Q: A histidine sits on a strand of the target, at a site rich in serines and glycines. The target is a DUF3558 domain-containing protein from Streptomyces, possibly just one domain of it, and the binder is an 87-residue minibinder.

Target: MEYDLPKALCGVPVGRSTIEPLFPPGKELTDVGGELADGQDRSSCSYLVDGNGALSFSDQRYQEKLTVRDVLMKTVPDSQAKEITVVSSGRIAVYRGHVVGVADCSGLPSDVDGEEAQSYAITVGIGKPKTWQEAQTKLTQFMKKFLPAAAKAEGC

Starting binder: KRFNAVNFFKQMKPYFVGLKEEDLKILISVVREELKKTPNPKNLTEEEFRELIKKIREKILEKIKDKETAKKVADLLKEHEEKFIEN

How do they fit together?

A: All structures and binding changes here are computed, with nothing measured at the bench. The binder's first helix lies across the target's strands, where that histidine, His98, hydrogen-bonds to the backbone of the binder's Pro14. The following loop and second helix reach toward the target's Gly53 and Val32, and the fourth helix meets its stretch from Met73 to Asp78. Every swap is in the binder, and each variant is made from, and compared with, the best design so far.

Q: What happens to binding with Val6 to Pro, Phe9 to Ile and Lys25 to Gln?

A: It is predicted to get much weaker. In the first helix, position 6 nearly loses the target's Ala37, although Ile9 keeps Leu36 and adds Ala37. In the second helix, Gln25 only grazes the target's Val32. Proline lacks the backbone NH that helices use and may disturb this one, but the swaps are not tested separately.

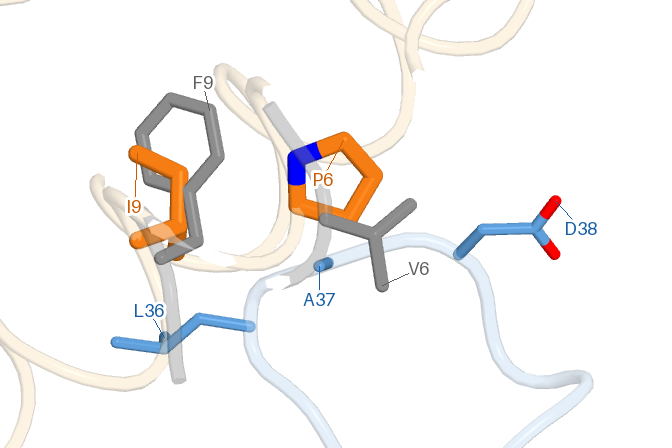
Val6 to Pro and Phe9 to Ile near the target's Leu36 and Ala37, with old side chains gray, new ones orange and target residues blue. Each close-up shows one of several predicted models, with close polar atoms joined by dashes; a bond that most other predictions lack is treated as absent in the text.

Q: Do Pro14 to Arg and Lys20 to Glu push affinity up or down?

A: Far down, by prediction, and the binder cannot be placed reliably. Pro14 had nestled against the target's Ser58 and Thr123, while Lys20, in the loop, only brushed Leu48, Gly51 and Asn52. A long, charged arginine plausibly does not fit the proline's space, though the charge reversal at 20 may also matter.

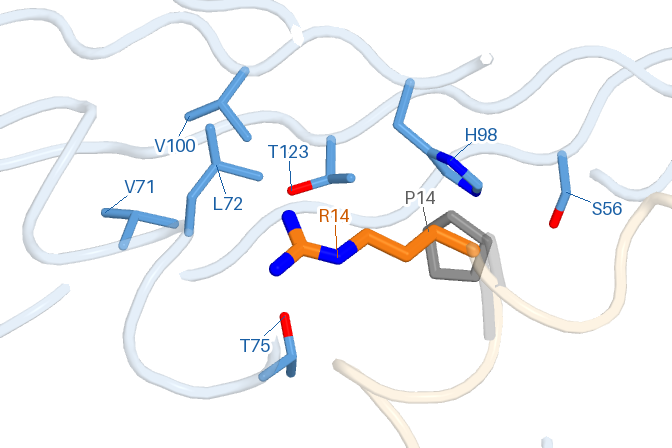
Pro14 to Arg, overlaid on the earlier design's pose, near the target's Ser56, His98 and Thr123.

Q: Would Val6 to Leu with Ile28 to Leu be a gain or a loss?

A: Neither, in the prediction. Leu6 rests on the target's Ala37 as valine did. Position 28, in the second helix, gives up the target's Leu36 for a faint touch on Val32. These conservative hydrophobic swaps seem tolerated, but they are not kept.

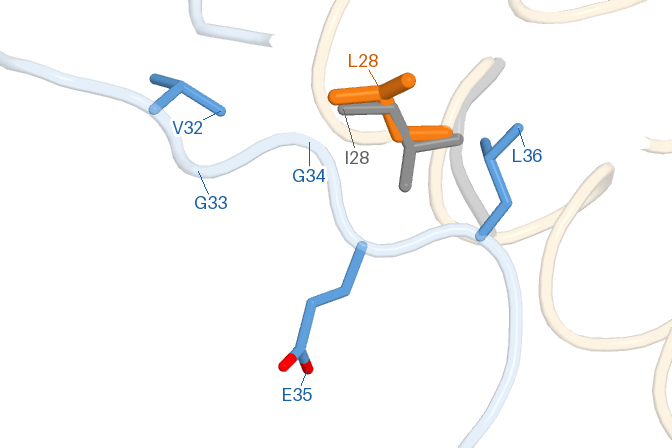
Ile28 to Leu beside the target's Val32 and Leu36.

Q: A colleague thinks Gln11 to Ala with Lys20 to Phe binds more poorly. Is that so?

A: Yes, the predicted loss is large. Gln11, in the first helix, hydrogen-bonded to the target's Tyr62 and leaned on Lys74, and alanine is too short for either. Phe20 settles against the target's Asn52, but the binder's Lys10 loses its salt bridge to Asp111. The lost polar contacts may outweigh what the ring adds.

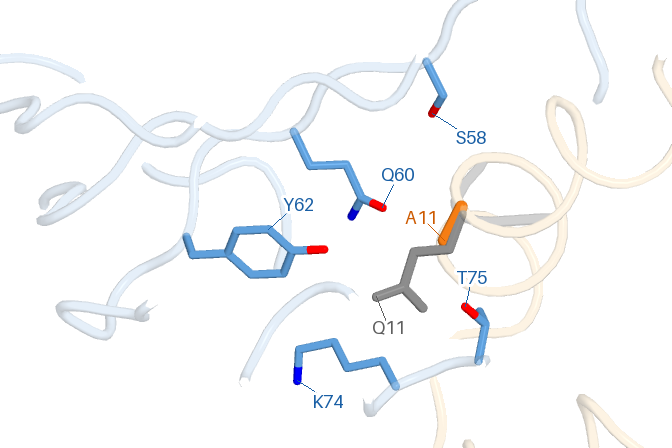
Gln11 to Ala near the target's Gln60, Tyr62 and Lys74.

Q: Is binding worse or better with Gln11 to His and Lys42 to Thr?

A: Worse, as modelled. His11 touches the target's Thr75 but gives up Tyr62 and Lys74, perhaps because a rigid ring cannot reach as glutamine does. Lys42, in a binder loop, only skimmed the target's Gln40, and threonine makes no lasting contact, so position 11 is the likelier cause.

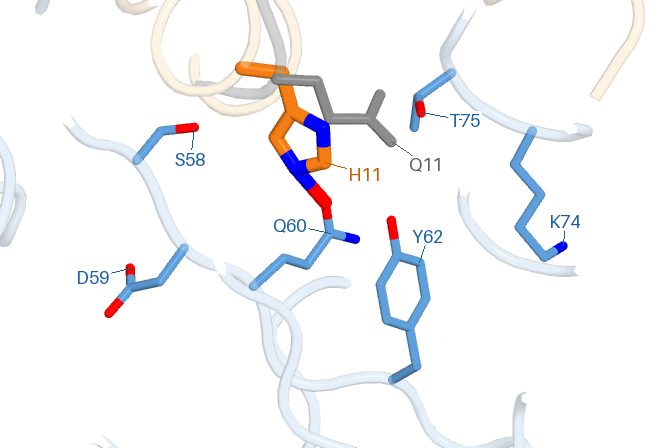
Gln11 to His among the target's Tyr62, Lys74 and Thr75.

Q: What happens if we go with Leu19 to Met and Lys20 to Leu?

A: Predicted binding falls sharply, and no dependable arrangement of the complex emerges. Leu19 had made a backbone-to-backbone hydrogen bond with the target's Gly53, and Lys20 lay loosely by Asn52. Methionine could make the same bond, so the contacts do not explain the loss.

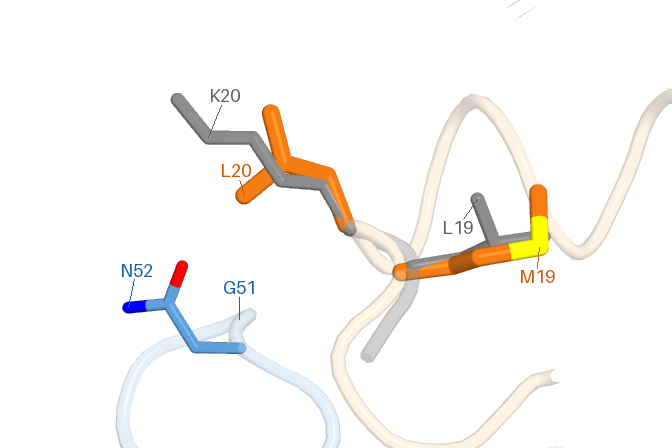
Leu19 to Met and Lys20 to Leu, overlaid on the earlier design's pose, beside the target's Gly51 and Asn52.

Q: Which way do Gln11 to Asp, Val17 to Thr and Leu35 to Tyr move affinity?

A: Steeply down, in the model. Asp11 bonds to the target's Gln60 instead of Tyr62. Thr17 keeps valine's seat on the target's Leu55, Ser56 and Gly125 to Gly127, adding a hydrogen bond to Ser56. Tyr35, in the second helix, reaches the target's Ala37 and Asp38. The new contacts bring no net benefit, perhaps because a hydroxyl is costly to bury at 17 or a shorter, charged side chain is unwelcome at 11.

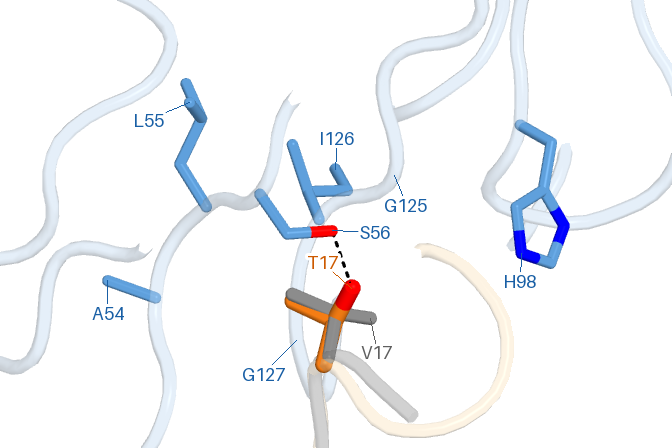
Val17 to Thr against the target's Leu55, Ser56 and Ile126.

Q: Are Asn4 to Asp, Phe9 to Asp and Lys20 to Phe a gain or a loss?

A: A heavy predicted loss, with the binder's placement left uncertain. Asn4, just before the first helix, hydrogen-bonded to the backbone of the target's Val112, and Phe9 covered its Leu36. Aspartate cannot donate a hydrogen bond and is a poor partner for leucine. Phe20, replacing the loosely held lysine, could contribute too.

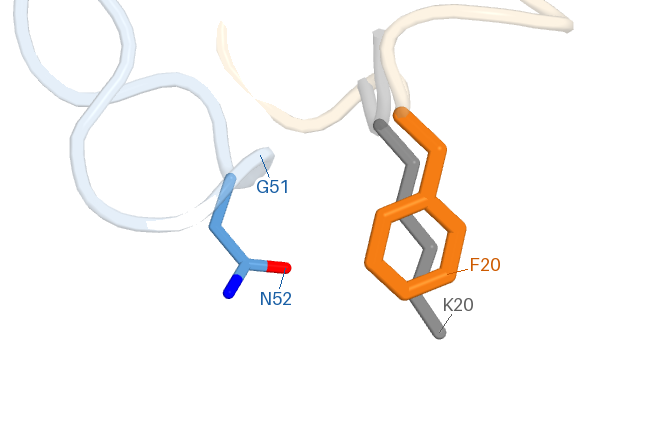
Lys20 to Phe, overlaid on the earlier design's pose, by the target's Gly51 and Asn52.

Q: My colleague expects Asn7 to Leu with Lys13 to Arg to bind more poorly. Does it?

A: No, it is predicted to bind more strongly, and it becomes the best design so far. Both positions are in the first helix. Leu7 keeps the target's Gln60 but loses Val112 and a hydrogen bond to Asp111's backbone. Lys13 lay on the target's Leu36 and paired with Asp41; arginine instead lies along Ser44 and Cys45, bonding to Ser46 and the backbone of Val32 and Gly33. Its flat end, rich in hydrogen-bond donors, may suit these strands, though Leu7 could share the credit.

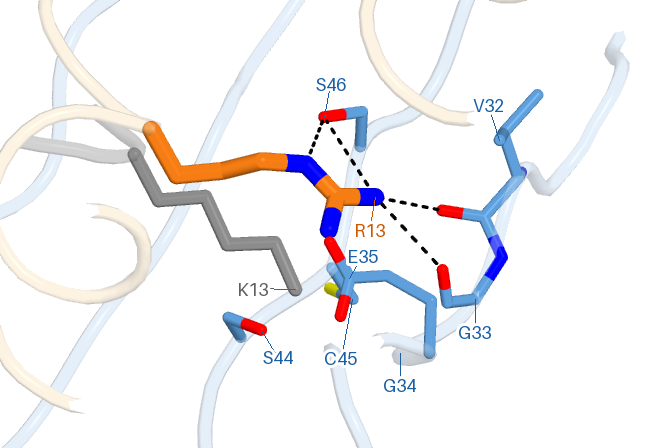
Lys13 to Arg by the target's Val32, Gly33, Ser44, Cys45 and Ser46.

Q: Worse or better with Arg13 to Glu and Glu79 to Tyr?

A: Worse, the prediction says. Glu13 falls back onto the target's Leu36 and loses arginine's hydrogen bonds, as might be expected of a carboxylate facing backbone carbonyls. In the fourth helix, Tyr79 removes a like-charge approach to the target's Asp78, but also loses hydrogen bonds to Asp78 and Ser79, keeping only the contact with Pro77.

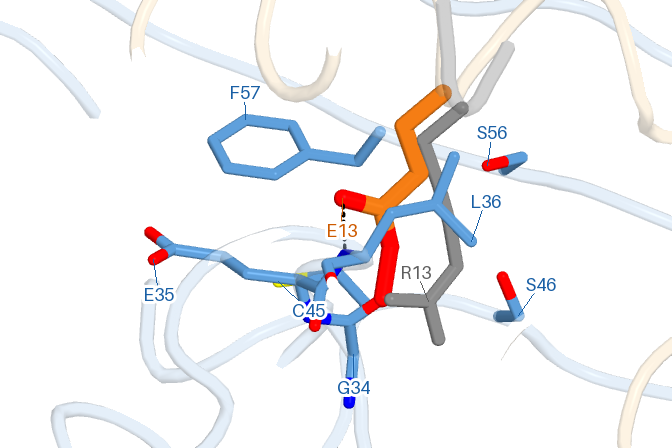
Arg13 to Glu near the target's Leu36, Ser46 and Ser56.

Q: What becomes of binding with Arg13 to Phe and Glu21 to Ile?

A: Predicted binding improves, and this is now the best design so far. Phe13 gives up arginine's hydrogen bonds but lies over the target's Gly34, Ser44, Cys45 and Ser46. Such small residues leave a shallow surface that a flat ring may cover well. Ile21, in the second helix, keeps the target's Leu48 and the backbone bond to Gly51, and adds Thr30. Either swap could contribute.

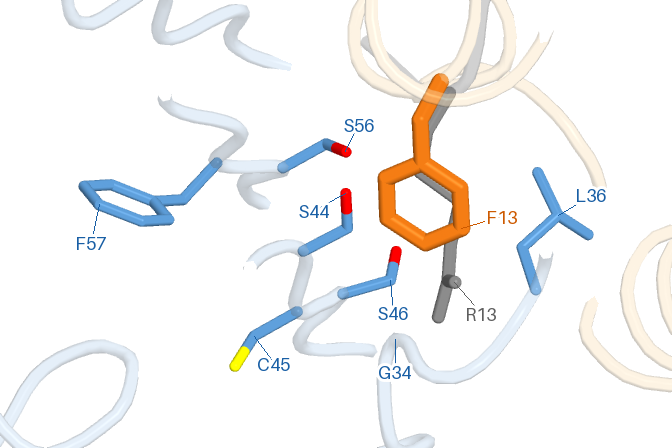
Arg13 to Phe over the target's Gly34, Ser44, Cys45 and Ser46.

Q: Do Phe9 to His and Phe13 to Leu send affinity up or down?

A: Down, as computed. The more polar His9 hardly meets the target's Leu36. Leu13 leaves the patch around the target's Cys45, showing only a backbone hydrogen bond to Ser56. This suggests that position 13 needs breadth or reach as well as hydrophobicity, although the loss at 9 clouds the comparison.

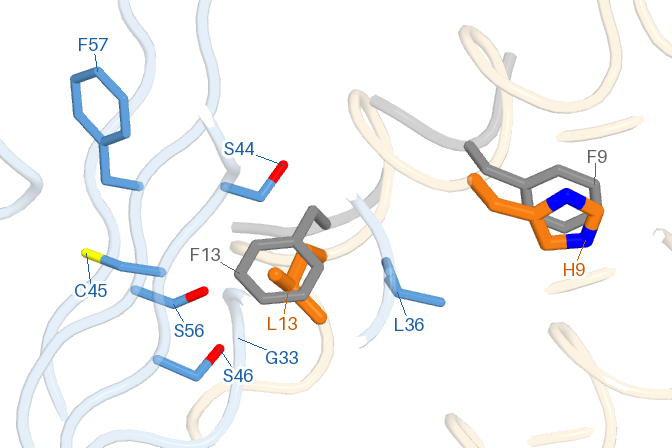
Phe9 to His and Phe13 to Leu near the target's Leu36, Cys45 and Ser56.

Q: Would Asn4 to Asp, Arg32 to Lys and His80 to Ala bring a gain or a loss?

A: A predicted loss. Asp4 drops the hydrogen bonds to the backbone of the target's Asp111 and Val112. In the second helix, Lys32 keeps the target's Leu36 but loses arginine's salt bridge and hydrogen bond to Glu35. In the fourth, Ala80 lets go of the target's Lys74 and Thr75. Each swap removes polar contacts, so the cost may be shared.

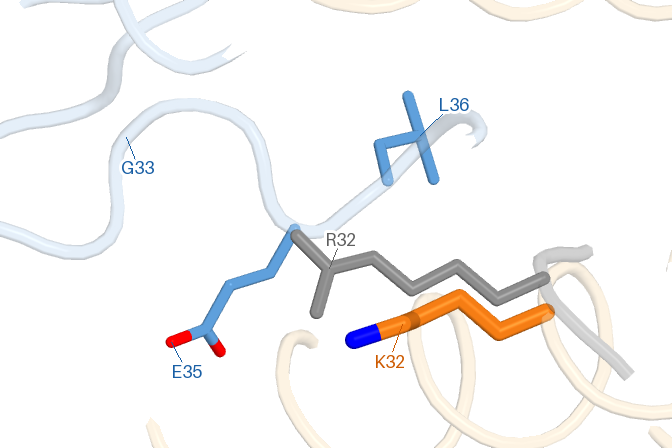
Arg32 to Lys beside the target's Glu35 and Leu36.

Q: Is my colleague right that Pro14 to Ser with Arg32 to Lys binds more poorly?

A: Yes, according to the prediction. Ser14 keeps the backbone bond to the target's His98 but trades Ser58 and Thr123 for Ser56, and may fill the space less well than proline's ring. Lys32 touches the target's Glu35 and Leu36, again without the salt bridge.

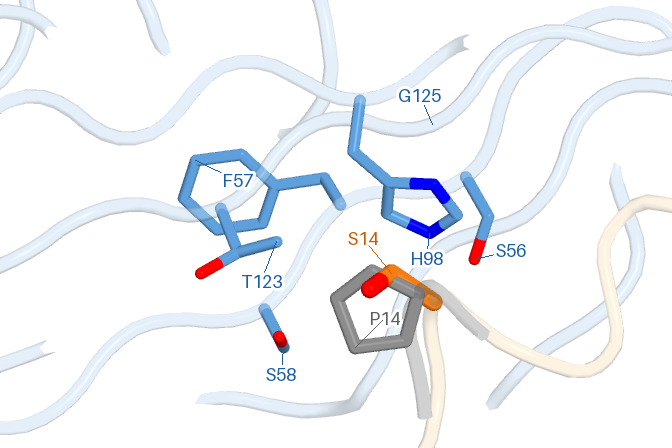
Pro14 to Ser among the target's Ser56, Ser58, His98 and Thr123.

Q: Is binding worse or better with Pro14 to Leu and Lys83 to Leu?

A: Far worse in the model, and the binder shifts position. Leu14 moves onto the target's Leu55, Ser56, Gly125 and Ile126, losing the bond to His98, which suggests it is too bulky for proline's seat. Lys83, in the fourth helix, paired with the target's Asp78 and bonded to the backbone of Met73 and Val76; leucine can do none of this.

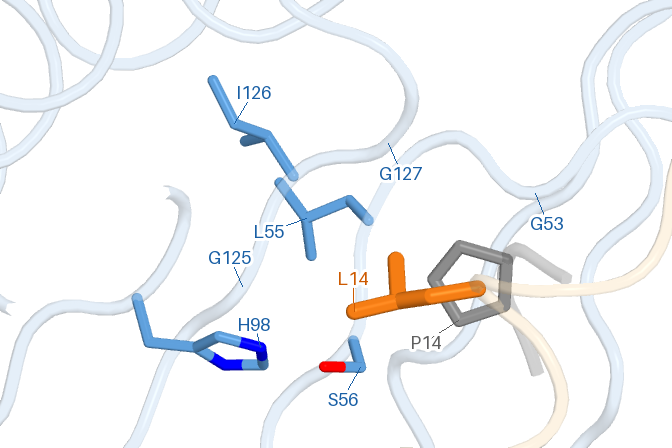
Pro14 to Leu, with the old binder overlaid on the new pose, near the target's Leu55, His98 and Ile126.

Q: What happens with Pro14 to Val, Ile21 to Glu and Leu35 to Ile?

A: Predicted binding gets much weaker. Val14 keeps proline's partners on the target and adds Ser56, Phe57 and Val124. Glu21 loses the target's Thr30, and Ile35 stays as marginal near Leu36 as leucine was. The contacts hardly explain so large a drop; proline may matter for how it shapes the end of the helix.

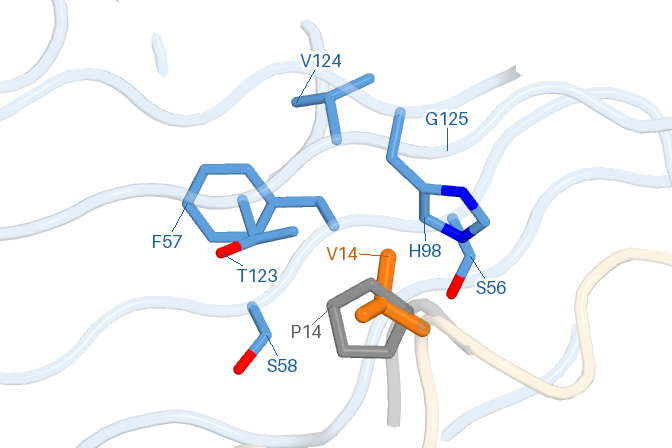
Pro14 to Val against the target's Ser58, His98 and Thr123.

Q: Do Val17 to Pro, Ile21 to Glu and Glu68 to Lys raise or lower affinity?

A: They are predicted to lower it greatly. Pro17 keeps the target's Gly125 to Gly127 and gains a backbone bond with Ala54, but leaves Leu55 and Ser56. Glu21 again loses the target's Thr30, and position 68, in the fourth helix, has no consistent contact either way. The loop may need valine's branched, nonpolar shape at 17.

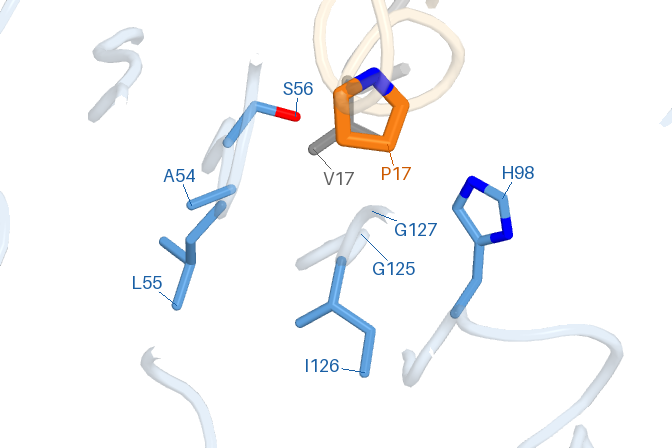
Val17 to Pro near the target's Ala54, Leu55, Ser56 and Ile126.

Q: Are Met12 to Tyr, Lys20 to Arg and Ile21 to Glu a gain or a loss?

A: A predicted gain, and all three are kept. Met12, in the first helix, had no stable partner, whereas tyrosine rests on the target's Thr75 and bonds to the backbone of Lys74. Arg20 turns a loose touch into a hydrogen bond with the target's Asn52. Glu21 keeps Leu48 and Gly51 and now hydrogen-bonds to Thr30. Since Glu21 also appears in weaker variants, Tyr12 and Arg20 are the likelier contributors, though neither is isolated.

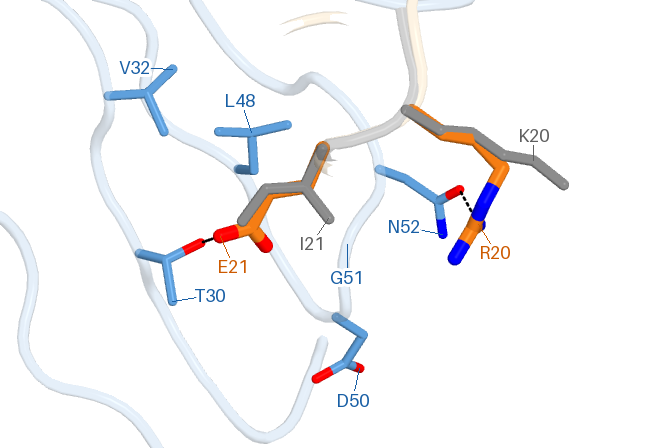
Ile21 to Glu and Lys20 to Arg by the target's Thr30, Leu48, Gly51 and Asn52.

Q: Which design is best overall?

A: That last variant, predicted to bind far better than the start, with a confidently modelled interface. It carries Leu7, Tyr12, Phe13 and Arg20, with position 21 back at its original glutamate.

Final binder: KRFNAVLFFKQYFPYFVGLREEDLKILISVVREELKKTPNPKNLTEEEFRELIKKIREKILEKIKDKETAKKVADLLKEHEEKFIEN

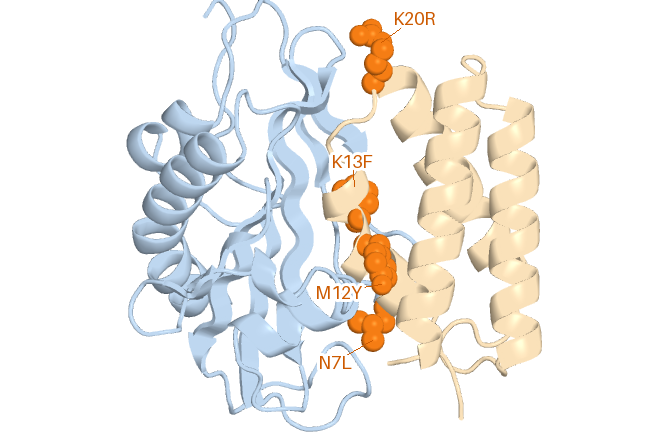
The whole final complex, with the target pale blue, the binder pale orange and side chains that differ from the start as orange spheres.

Q: What does this target want from a binder?

A: The swaps come in groups, so single positions are judged by inference. The predictions favor a first helix and loop fitted closely to the target's strands: a flat aromatic at 13 over Ser44 to Ser46, proline at 14 by His98, and valine at 17 against Leu55 and Ile126. The binder's Tyr15, never varied, sits on the target's Thr75, Tyr95 and His98.

Around that core, they favor hydrophobic side chains at 6, 7 and 9, glutamine at 11, and tyrosine at 12 reaching the target's Lys74 and Thr75. Long, basic side chains suit the edges, with arginine at 20 and 32 and lysine at 83 facing the target's Asp78. Positions 19 and 21 supply backbone bonds to the target's Gly53 and Gly51, and 21 accepts glutamate or isoleucine.

The predictions argue against replacing Gln11, Pro14 or Val17, putting proline at 6, placing acids at 4, 9, 13 or 20, or making 20 or 83 hydrophobic. Extra contacts offer no assurance when they come with a change to the residues seated on the target's strands.